Scientist: The target is HEAT repeat domain-containing protein, from Candidatus Micrarchaeota.
Target sequence: MARYKPKSYATTPCQPGSEFIFKMPDGREVGKARSVADFVRIVKIAPLSSALYHANGEHFSPWLEMMGEKELAEKVRGMRGNDESVRKRIVQAL
Starting nanobody, numbered sequentially from its first residue: QVQLVESGGGLVQAGGSLRLSCAASGLTGRIQTMGWFRQAPGKEREFVAAILWSGSTYYADSVKGRFTISRDNSKNTQYLQMNSLKPEDTAVYYCAAGLRPYGRYSDEYDYWGQGTQVTVSS

Folding the sequences together gives this model.
């Protein structure tokens, strides 16, 4: 049996109005994270264009910092790009 | 209702330094991010640096290690220390402030200064 490090994420809800809103580049909402756990789940499955929009705007690190996840925020800062490899890198860093 | 006033621009030789200042006044209590963008002739406005209310800083790759953003104790004045300046840094520098957490897109910033010219001669 391979050793693994199960990752768990805070389920504590953010303050109302502070949710991470996953958007398409045209502004359409495609997901809403109320907690870090929600965020991690949604970033894995959001449409690629939404993930790239937020990654290229560098929206993930500031929100994670606000949620008290300074280490996660640092791990994903500066990850930008134009294809699925960026999402893969972000998911691996989380 | 926030007003931003830049100062400190000018002409400097390559390799030199400048310090830009941006003073915020008005209803500043909801500002979460202050930052700098720049625009060279014929180019689009580009992100340079930002500082969040928390004190966290973000930089464009092209200026990382050369530019430092900071703010005074009141958090109403921010500074951009620009070292090792290159001719490619020549641009109008705009102070910006946002009511949202940091982002690199200029349309996410709610308030803008008038801009200050920085010219780096070779």
């Amino acid at each position: 049996m391979a050793r693994y490090k199960p990752k768990s994420y805070a389920t504590t809800p953010c303050q109302p109005g502070s949710e991470f809103i996953f958007k398409m580049p045209d502004g359409r909402e495609v997901g809403k994270a109320r907690s870090v756990a929600d965020f991690v789940r949604i970033v894995k499955i959001a449409p690629l264009s939404s993930a790239l929009y937020h990654a290229n705007g560098e929206h993930f690190s500031p929100w994670l910092e606000m949620m008290g996840e300074k280490e996660l925020a640092e791990k994903v800062r500066g990850m930008r790009g134009n294809d699925e490899s960026v999402r893969k890198r972000i998911v691996q860093a989380l | 209702q926030v007003q931003l006033v830049e100062s400190g621009g000018g002409l400097v030789q390559a390799g030199g330094s400048l310090r830009l200042s941006c003073a915020a006044s008005g209803l500043t209590g909801r500002i979460q991010t202050m930052g700098w963008f720049r625009q060279a002739p014929g180019k689009e406005r580009e992100f340079v640096a930002a500082i969040l209310w928390s004190g966290s800083t973000y930089y464009a790759d092209s200026v990382k290690g050369r530019f430092t953003i900071s703010r005074d104790n009141s958090k109403n004045t921010q500074y951009l220390q620009m070292n090792s300046l290159k001719p490619e840094d020549t641009a109008v520098y705009y102070c910006a402030a946002g009511l949202r957490p940091y982002g690199r897109y200029s349309d996410e910033y709610d308030y803008w200064g008038q801009g200050t010219q920085v010219t780096v001669s070779s």
Both the complexes and the binding outcomes we discuss are computed from models; none of them has been measured. The first trial makes the mutation Y102G, in CDR3. How does it fare?

Colleague: It ranks far worse than the starting design, so Y102 stays. In the start, the binder's Y102 hydrogen-bonds to the target's E58, in a loop, and lies against both E58 and P62, the latter on a helix. With glycine there, the model can't settle on a placement it trusts, so there are no new contacts to read. A likely reason is size: glycine has no side chain to fill the space beside P62.

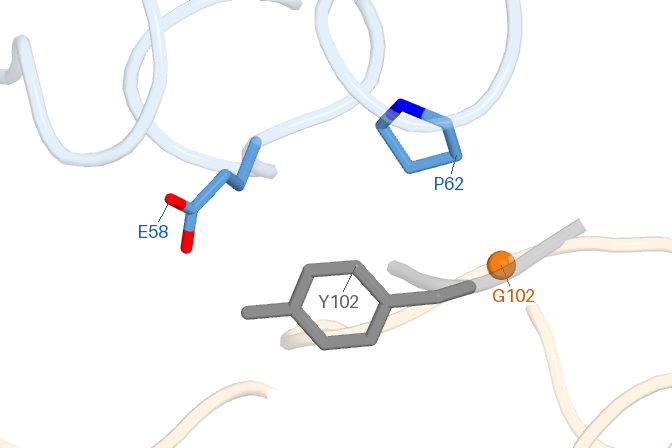
Close-up of Y102G laid onto the earlier design's pose, with the old side chain gray, the new one orange and the target's E58 and P62 blue. Only one of the repeated predictions is pictured each time, with dashes for its possible hydrogen bonds; the text counts only contacts that most of the models share.

Scientist: The next trial puts a different residue at the same position: Y102P. What changes?

Colleague: Predicted binding is essentially unchanged, and the starting design remains the current lead. P102 still rests against the target's P62 but gives up the hydrogen bond and the packing on E58. Elsewhere, the binder's R100 is no longer close to the target's K23, a pairing of like charges that is no loss in itself. Perhaps a compact nonpolar side chain against P62 makes up for much of what tyrosine offers.

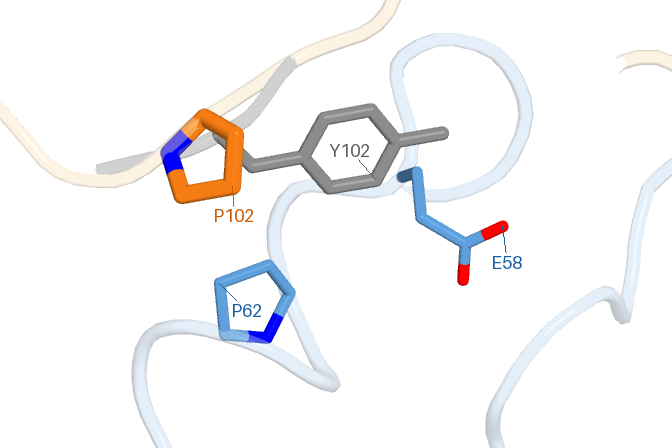
Close-up of Y102P, with the target's E58 and P62 drawn.

Scientist: Now to CDR2, with S54N on the same lead. What does the asparagine do?

Colleague: There is no clear predicted gain or loss, so S54 is kept. In the lead, the side chain of S54 hydrogen-bonds to E65, on a target helix. N54 makes no lasting contact with the target, and the whole binder is posed differently. That makes a residue-by-residue comparison unsafe, and the contacts don't explain why the ranking holds steady.

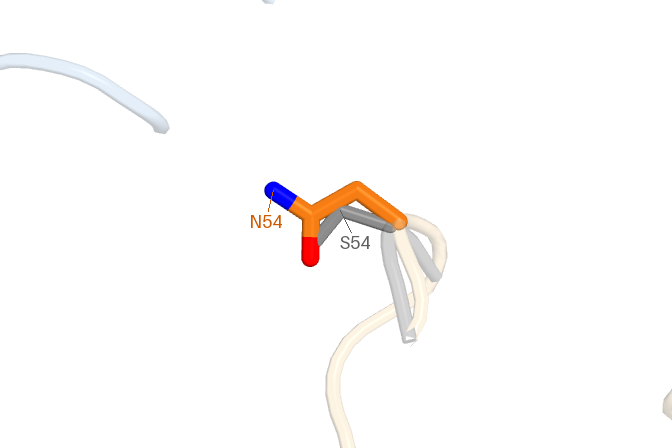
Close-up of S54N, with the old binder laid onto the new pose and no target residue close enough to be drawn.

Scientist: Back to CDR3 for Y102F, which keeps the ring and drops the hydroxyl. What is the outcome?

Colleague: This one ranks better, and the current lead now carries Y102F. F102 loses the hydrogen bond to E58 but keeps its packing on both E58 and P62. The binder's Y58, in CDR2, loses its own packing on E58. The inference is that the nonpolar ring matters more here than the hydroxyl, which fits a spot next to a proline.

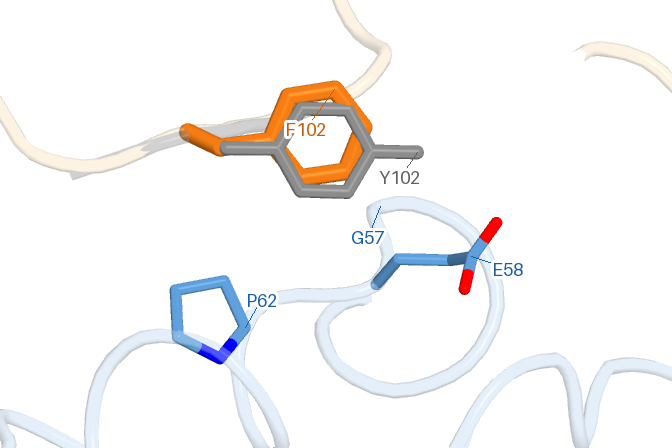
Close-up of Y102F, with the target's G57, E58 and P62 drawn.

Scientist: With F102 in place, the next trial is E108K, near the end of CDR3. What happens when that charge is reversed?

Colleague: The predicted effect is strongly negative, and E108 stays. In the lead, E108 hydrogen-bonds to H59, on a target helix, and packs against it. With lysine, the model finds no dependable way to dock the binder. Since the mutation swaps a negative charge for a positive one, it probably removes the character that suits H59, though without a reliable pose that can't be checked.

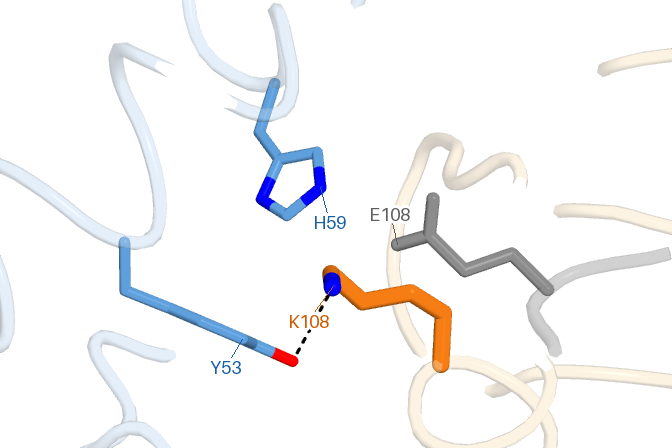
Close-up of E108K, with the target's Y53 and H59 drawn.

Scientist: What about R104Y, also in CDR3 and on the same lead?

Colleague: Predicted binding is reduced, so the arginine is retained. R104 sits between opposite charges: it forms a salt bridge with the target's E58 while lying close to R80, a like charge. It also packs on G57, E58 and R80, and its backbone hydrogen-bonds with that of G57. Y104 keeps the packing and the backbone bond, and its side chain hydrogen-bonds to both E58 and R80. The binder's Y58 even regains packing on E58 and adds a hydrogen bond to S61. What goes missing is the salt bridge, and its loss may outweigh those gains.

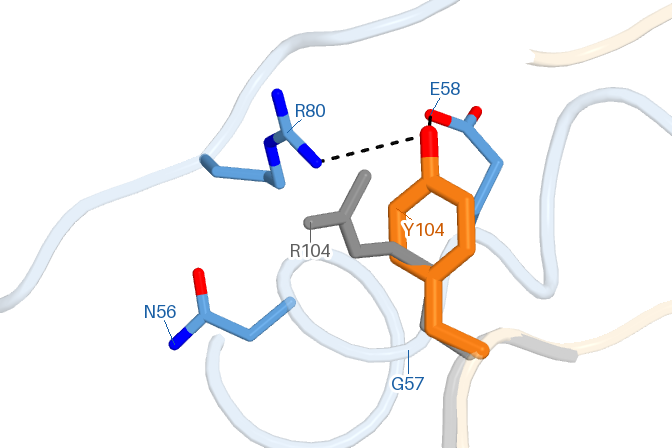
Close-up of R104Y, with the target's N56, G57, E58 and R80 drawn.

Scientist: And R104H, a smaller ring at that position?

Colleague: It ranks worse too, and the lead is still the design with F102 alone. H104 holds on to the backbone bond with G57 and the packing on G57 and E58, and it hydrogen-bonds to R80. Again there is no salt bridge with E58, the same plausible reason as for tyrosine. Y58 gains the same two contacts as before, and P101 now packs on P62, while Y105 loses its packing on the target's N56.

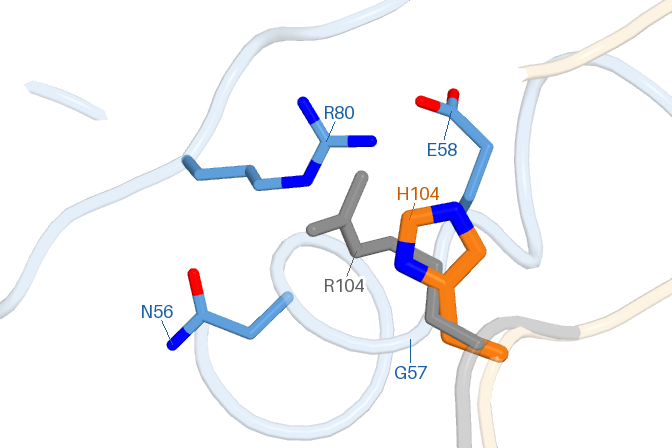
Close-up of R104H, with the target's N56, G57, E58 and R80 drawn.

Scientist: The next trial moves one residue back along CDR3, with G103Q. Does a side chain help there?

Colleague: Not this one: the predicted loss is large, and G103 remains. The glycine only grazes the target's G57 and H59. Q103 adds a hydrogen bond to the backbone of E58, but its neighbors rearrange. F102 leaves E58 and P62 for F20 and H59, and R104 loses its backbone bond with G57. A long polar side chain may simply be a poor fit at this crowded turn of the interface.

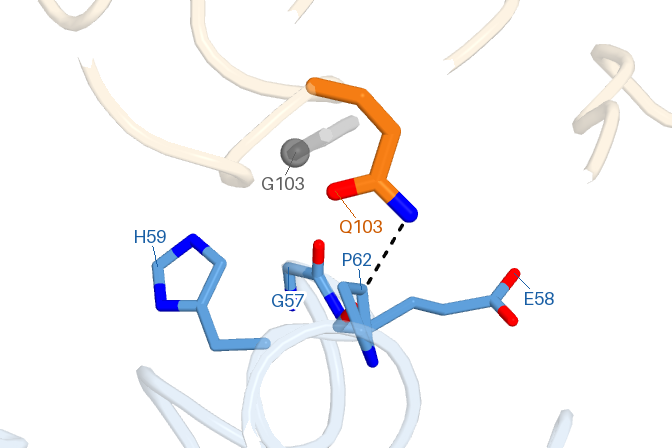
Close-up of G103Q, with the target's G57, E58, H59 and P62 drawn.

Scientist: In CDR2 again, S56K brings a positive charge toward the acidic E65. How does that rank?

Colleague: Worse than the current lead, so S56 stays. The serine hydrogen-bonds to E65. K56 replaces that with salt bridges to E65 and E74, which looks attractive, but it also lies against the target's R77, another positive charge. Meanwhile the binder's S54 loses its hydrogen bond to E65. Crowding a like charge against R77 is a reasonable explanation for the cost.

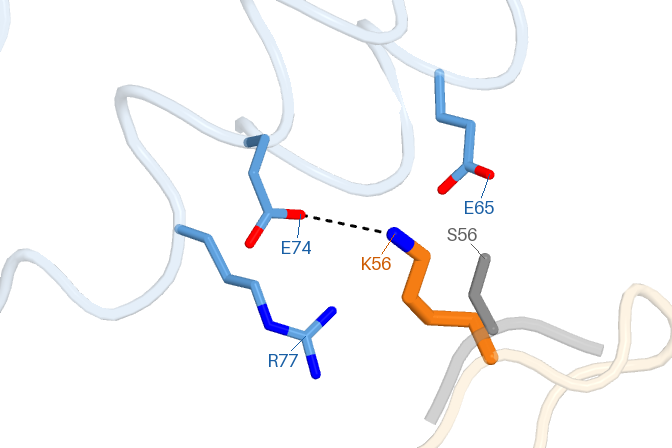
Close-up of S56K, with the target's E65, E74 and R77 drawn.

Scientist: Position 102 comes up once more, this time as F102I. Can a branched aliphatic side chain replace the ring?

Colleague: In the predictions it ranks about level with phenylalanine, so the lead doesn't change. That is surprising from the contacts, because I102 keeps no lasting hold on the target where F102 packs on E58 and P62. Y58 does pick up packing on E58 and a hydrogen bond to S61, which may compensate, but the contacts don't settle it.

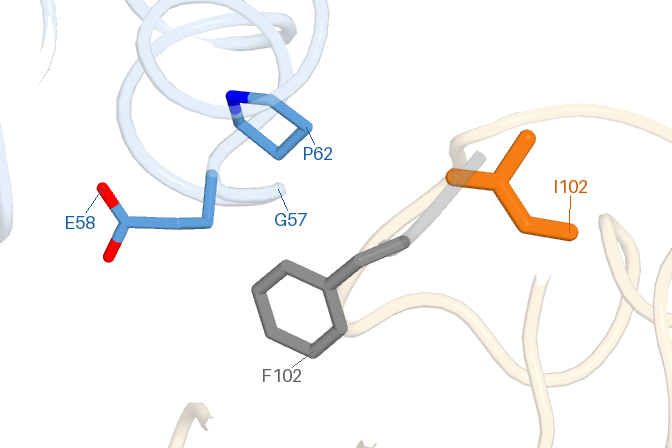
Close-up of F102I, with the target's G57, E58 and P62 drawn.

Scientist: G103P is the next trial, still on the lead with F102. What does proline do where the glycine sits?

Colleague: It ranks better, and the current lead now carries both Y102F and G103P. P103 packs on E58, where the glycine had little contact. Y58 also packs on E58 and hydrogen-bonds to R77. On the other side of the ledger, F102 leaves E58 and P62, R104 loses its backbone bond with G57, and the binder's K64 comes close to R80, a like charge. G103Q has those same losses at F102 and R104, so they can't by themselves decide the outcome. A compact, nonpolar side chain may suit this position better than a long polar one.

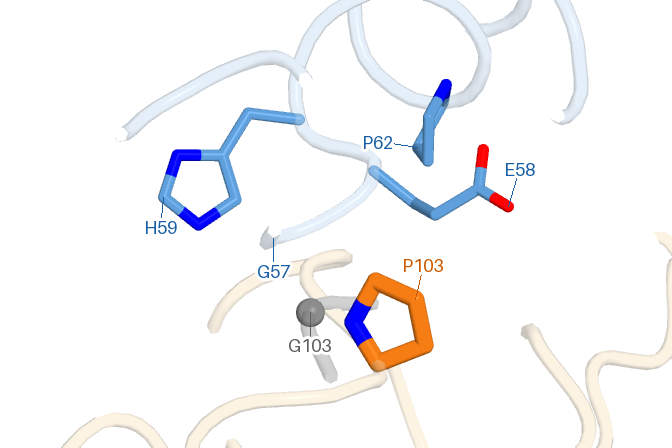
Close-up of G103P, with the target's G57, E58, H59 and P62 drawn.

Scientist: On this new lead, R104D reverses the charge at 104. What is the effect?

Colleague: A large predicted loss, so R104 stays. In this lead R104 packs on G57, E58 and R80, and the salt bridge with E58 is no longer among its contacts. D104 has no lasting contact with the target at all, and the pose shifts. The binder's L52, W53 and S54 lose their contacts with P62, M66 and E65, while R30, Q32 and L99 find new ones with Q15, M66 and G17. Placing a short acidic side chain near the acidic E58 is a likely problem.

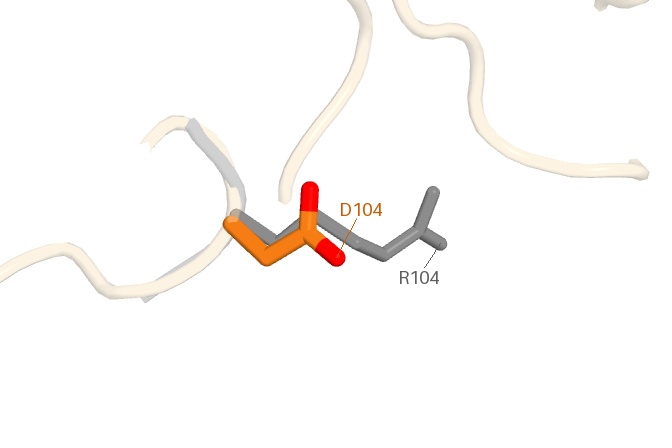
Close-up of R104D, with the old binder laid onto the new pose and no target residue close enough to be drawn.

Scientist: Next to it is Y105. What if it becomes a larger aromatic, Y105W?

Colleague: Predicted binding is reduced, and the tyrosine is kept. Y105 packs among Y53, N56, G57 and H59 on the target's helices, and its side chain hydrogen-bonds to the backbone of Y53 and G57. W105 preserves the packing and the bond to Y53 but loses the one to G57. In CDR2, S54 and S56 both lose their hydrogen bonds to E65, and W53 its packing on M66. New contacts from R30 to the backbone of P16, and from P101 to W63 and M66, don't make up the difference. The extra bulk of tryptophan could be what disturbs the fit.

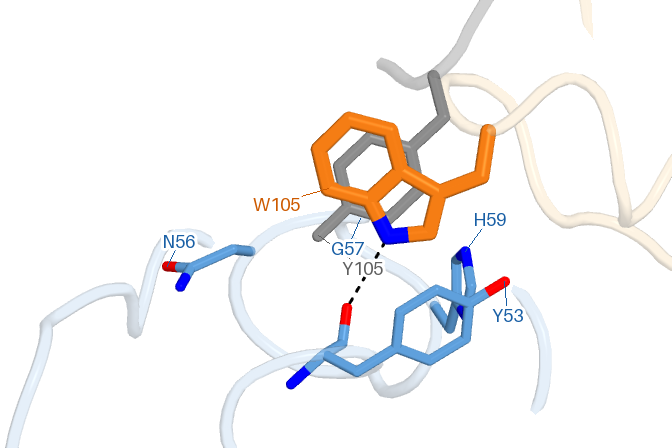
Close-up of Y105W, with the target's Y53, N56, G57 and H59 drawn.

Scientist: Y58 in CDR2 has come up several times as a neighbor. What does Y58L do to the current lead?

Colleague: It ranks far worse, so Y58 stays. In the lead this tyrosine packs on E58 and R77 and hydrogen-bonds to R77. With leucine, no trustworthy placement emerges. Leucine is nonpolar and has no ring, so it can't make that hydrogen bond, and this probably matters between two charged residues.

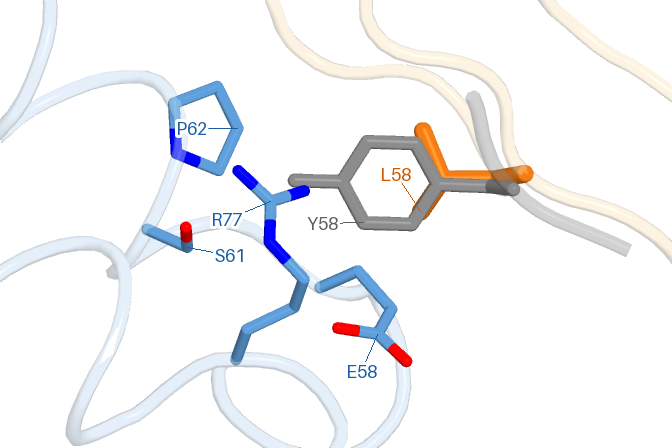
Close-up of Y58L, with the target's E58, S61, P62 and R77 drawn.

Scientist: R104G takes the side chain at 104 away altogether. Where does that land?

Colleague: Far below the lead in the predicted ranking; the arginine holds its place. G104 recovers the backbone hydrogen bond with G57 but loses all the side-chain packing on G57, E58 and R80. Y58 bonds to S61 and P103 packs on P62, while W53 loses M66 and E108 loses its hydrogen bond to H59. The simplest inference is that the backbone bond can't stand in for a sizable side chain here.

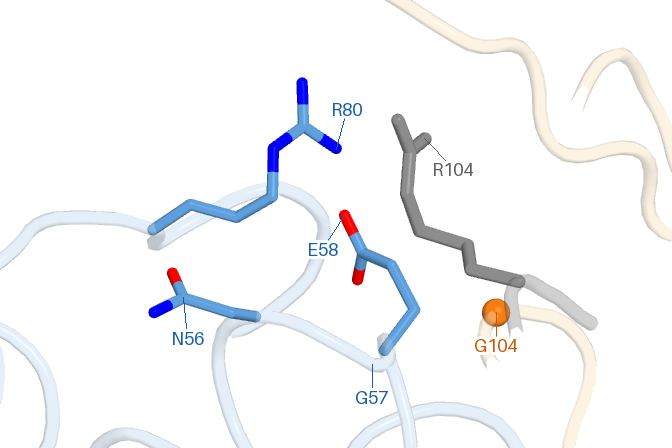
Close-up of R104G, with the target's N56, G57, E58 and R80 drawn.

Scientist: R104Y was tried before G103P arrived. What does it do on the present lead?

Colleague: This time the ranking barely moves, and R104 is kept. Y104 packs on G57 and E58 and hydrogen-bonds to E58. The pose shifts, with the same changes at L52, W53, S54, R30, Q32 and L99 as in R104D, so those changes alone don't account for the aspartate's large loss. Tyrosine may be tolerated now because the lead's arginine no longer has a salt bridge with E58 to give up.

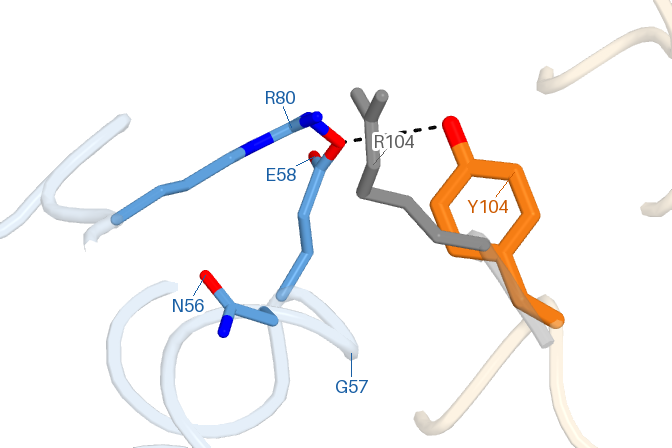
Close-up of R104Y on the lead carrying F102 and P103, with the target's N56, G57, E58 and R80 drawn.

Scientist: And Y58N, a small polar residue where leucine was tried?

Colleague: The predicted effect is again strongly negative, and Y58 remains. The modelled complex has no reliable pose, so the new contacts are unknown. Asparagine is polar, as leucine is not, but it is small and lacks the ring. Taken together, the two trials suggest that this position needs tyrosine's size and its polar group at once.

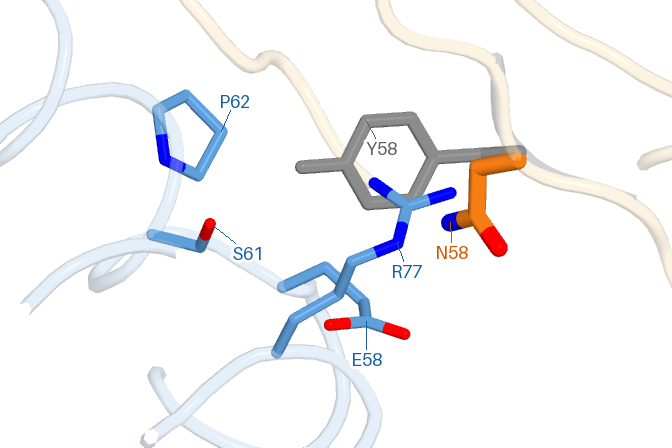
Close-up of Y58N laid onto the earlier design's pose, with the target's E58, S61, P62 and R77 drawn.

Scientist: That is the last trial. Which design comes out on top?

Colleague: The one carrying Y102F and G103P, which ranks far better than the start, with a confidently predicted interface.
Final design: QVQLVESGGGLVQAGGSLRLSCAASGLTGRIQTMGWFRQAPGKEREFVAAILWSGSTYYADSVKGRFTISRDNSKNTQYLQMNSLKPEDTAVYYCAAGLRPFPRYSDEYDYWGQGTQVTVSS

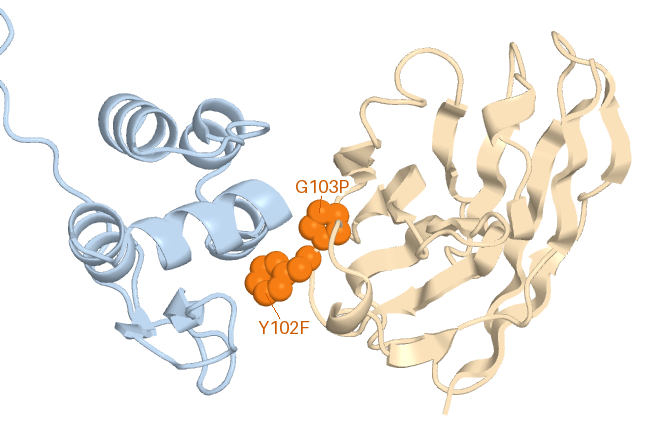
The whole final complex, with the target pale blue, the binder pale orange and the side chains that differ from the start shown as orange spheres.

Scientist: So what does this target want from a binder?

Colleague: The predictions favor a CDR3 that lies over the stretch from Y53 to P62, with CDR2 reaching E65 and R77. At 102, they favor a nonpolar side chain: phenylalanine ranks above tyrosine, isoleucine holds level with phenylalanine, and glycine is the one to avoid. At 103, compact proline is favored and long, polar glutamine is not.

Position 104 calls for a sizable side chain that can lie against G57 and E58. Arginine is the safest choice, tyrosine is acceptable only once P103 is present, and aspartate and glycine both cost a lot. At 105, tyrosine is preferred to the bulkier tryptophan. At 108, keep the glutamate that meets H59, and avoid lysine.

In CDR2, Y58 looks hard to replace, since neither a greasy side chain nor a small polar one will do. Small, polar S56 suits the space between E65 and R77, where lysine's added positive charge is a predicted drawback. Position 54 seems more forgiving, as asparagine ranks about level with serine. L52, W53, T57 and D61 also touch the target in the final model, but no trial changes them, so their importance remains open.

The broader lesson is that adding a contact is not enough. Q103 and K56 both gain polar or charged contacts and still rank worse, while F102 gives up a hydrogen bond and ranks better. What the predictions favor is a side chain whose size and charge suit its surroundings, without disturbing its neighbors.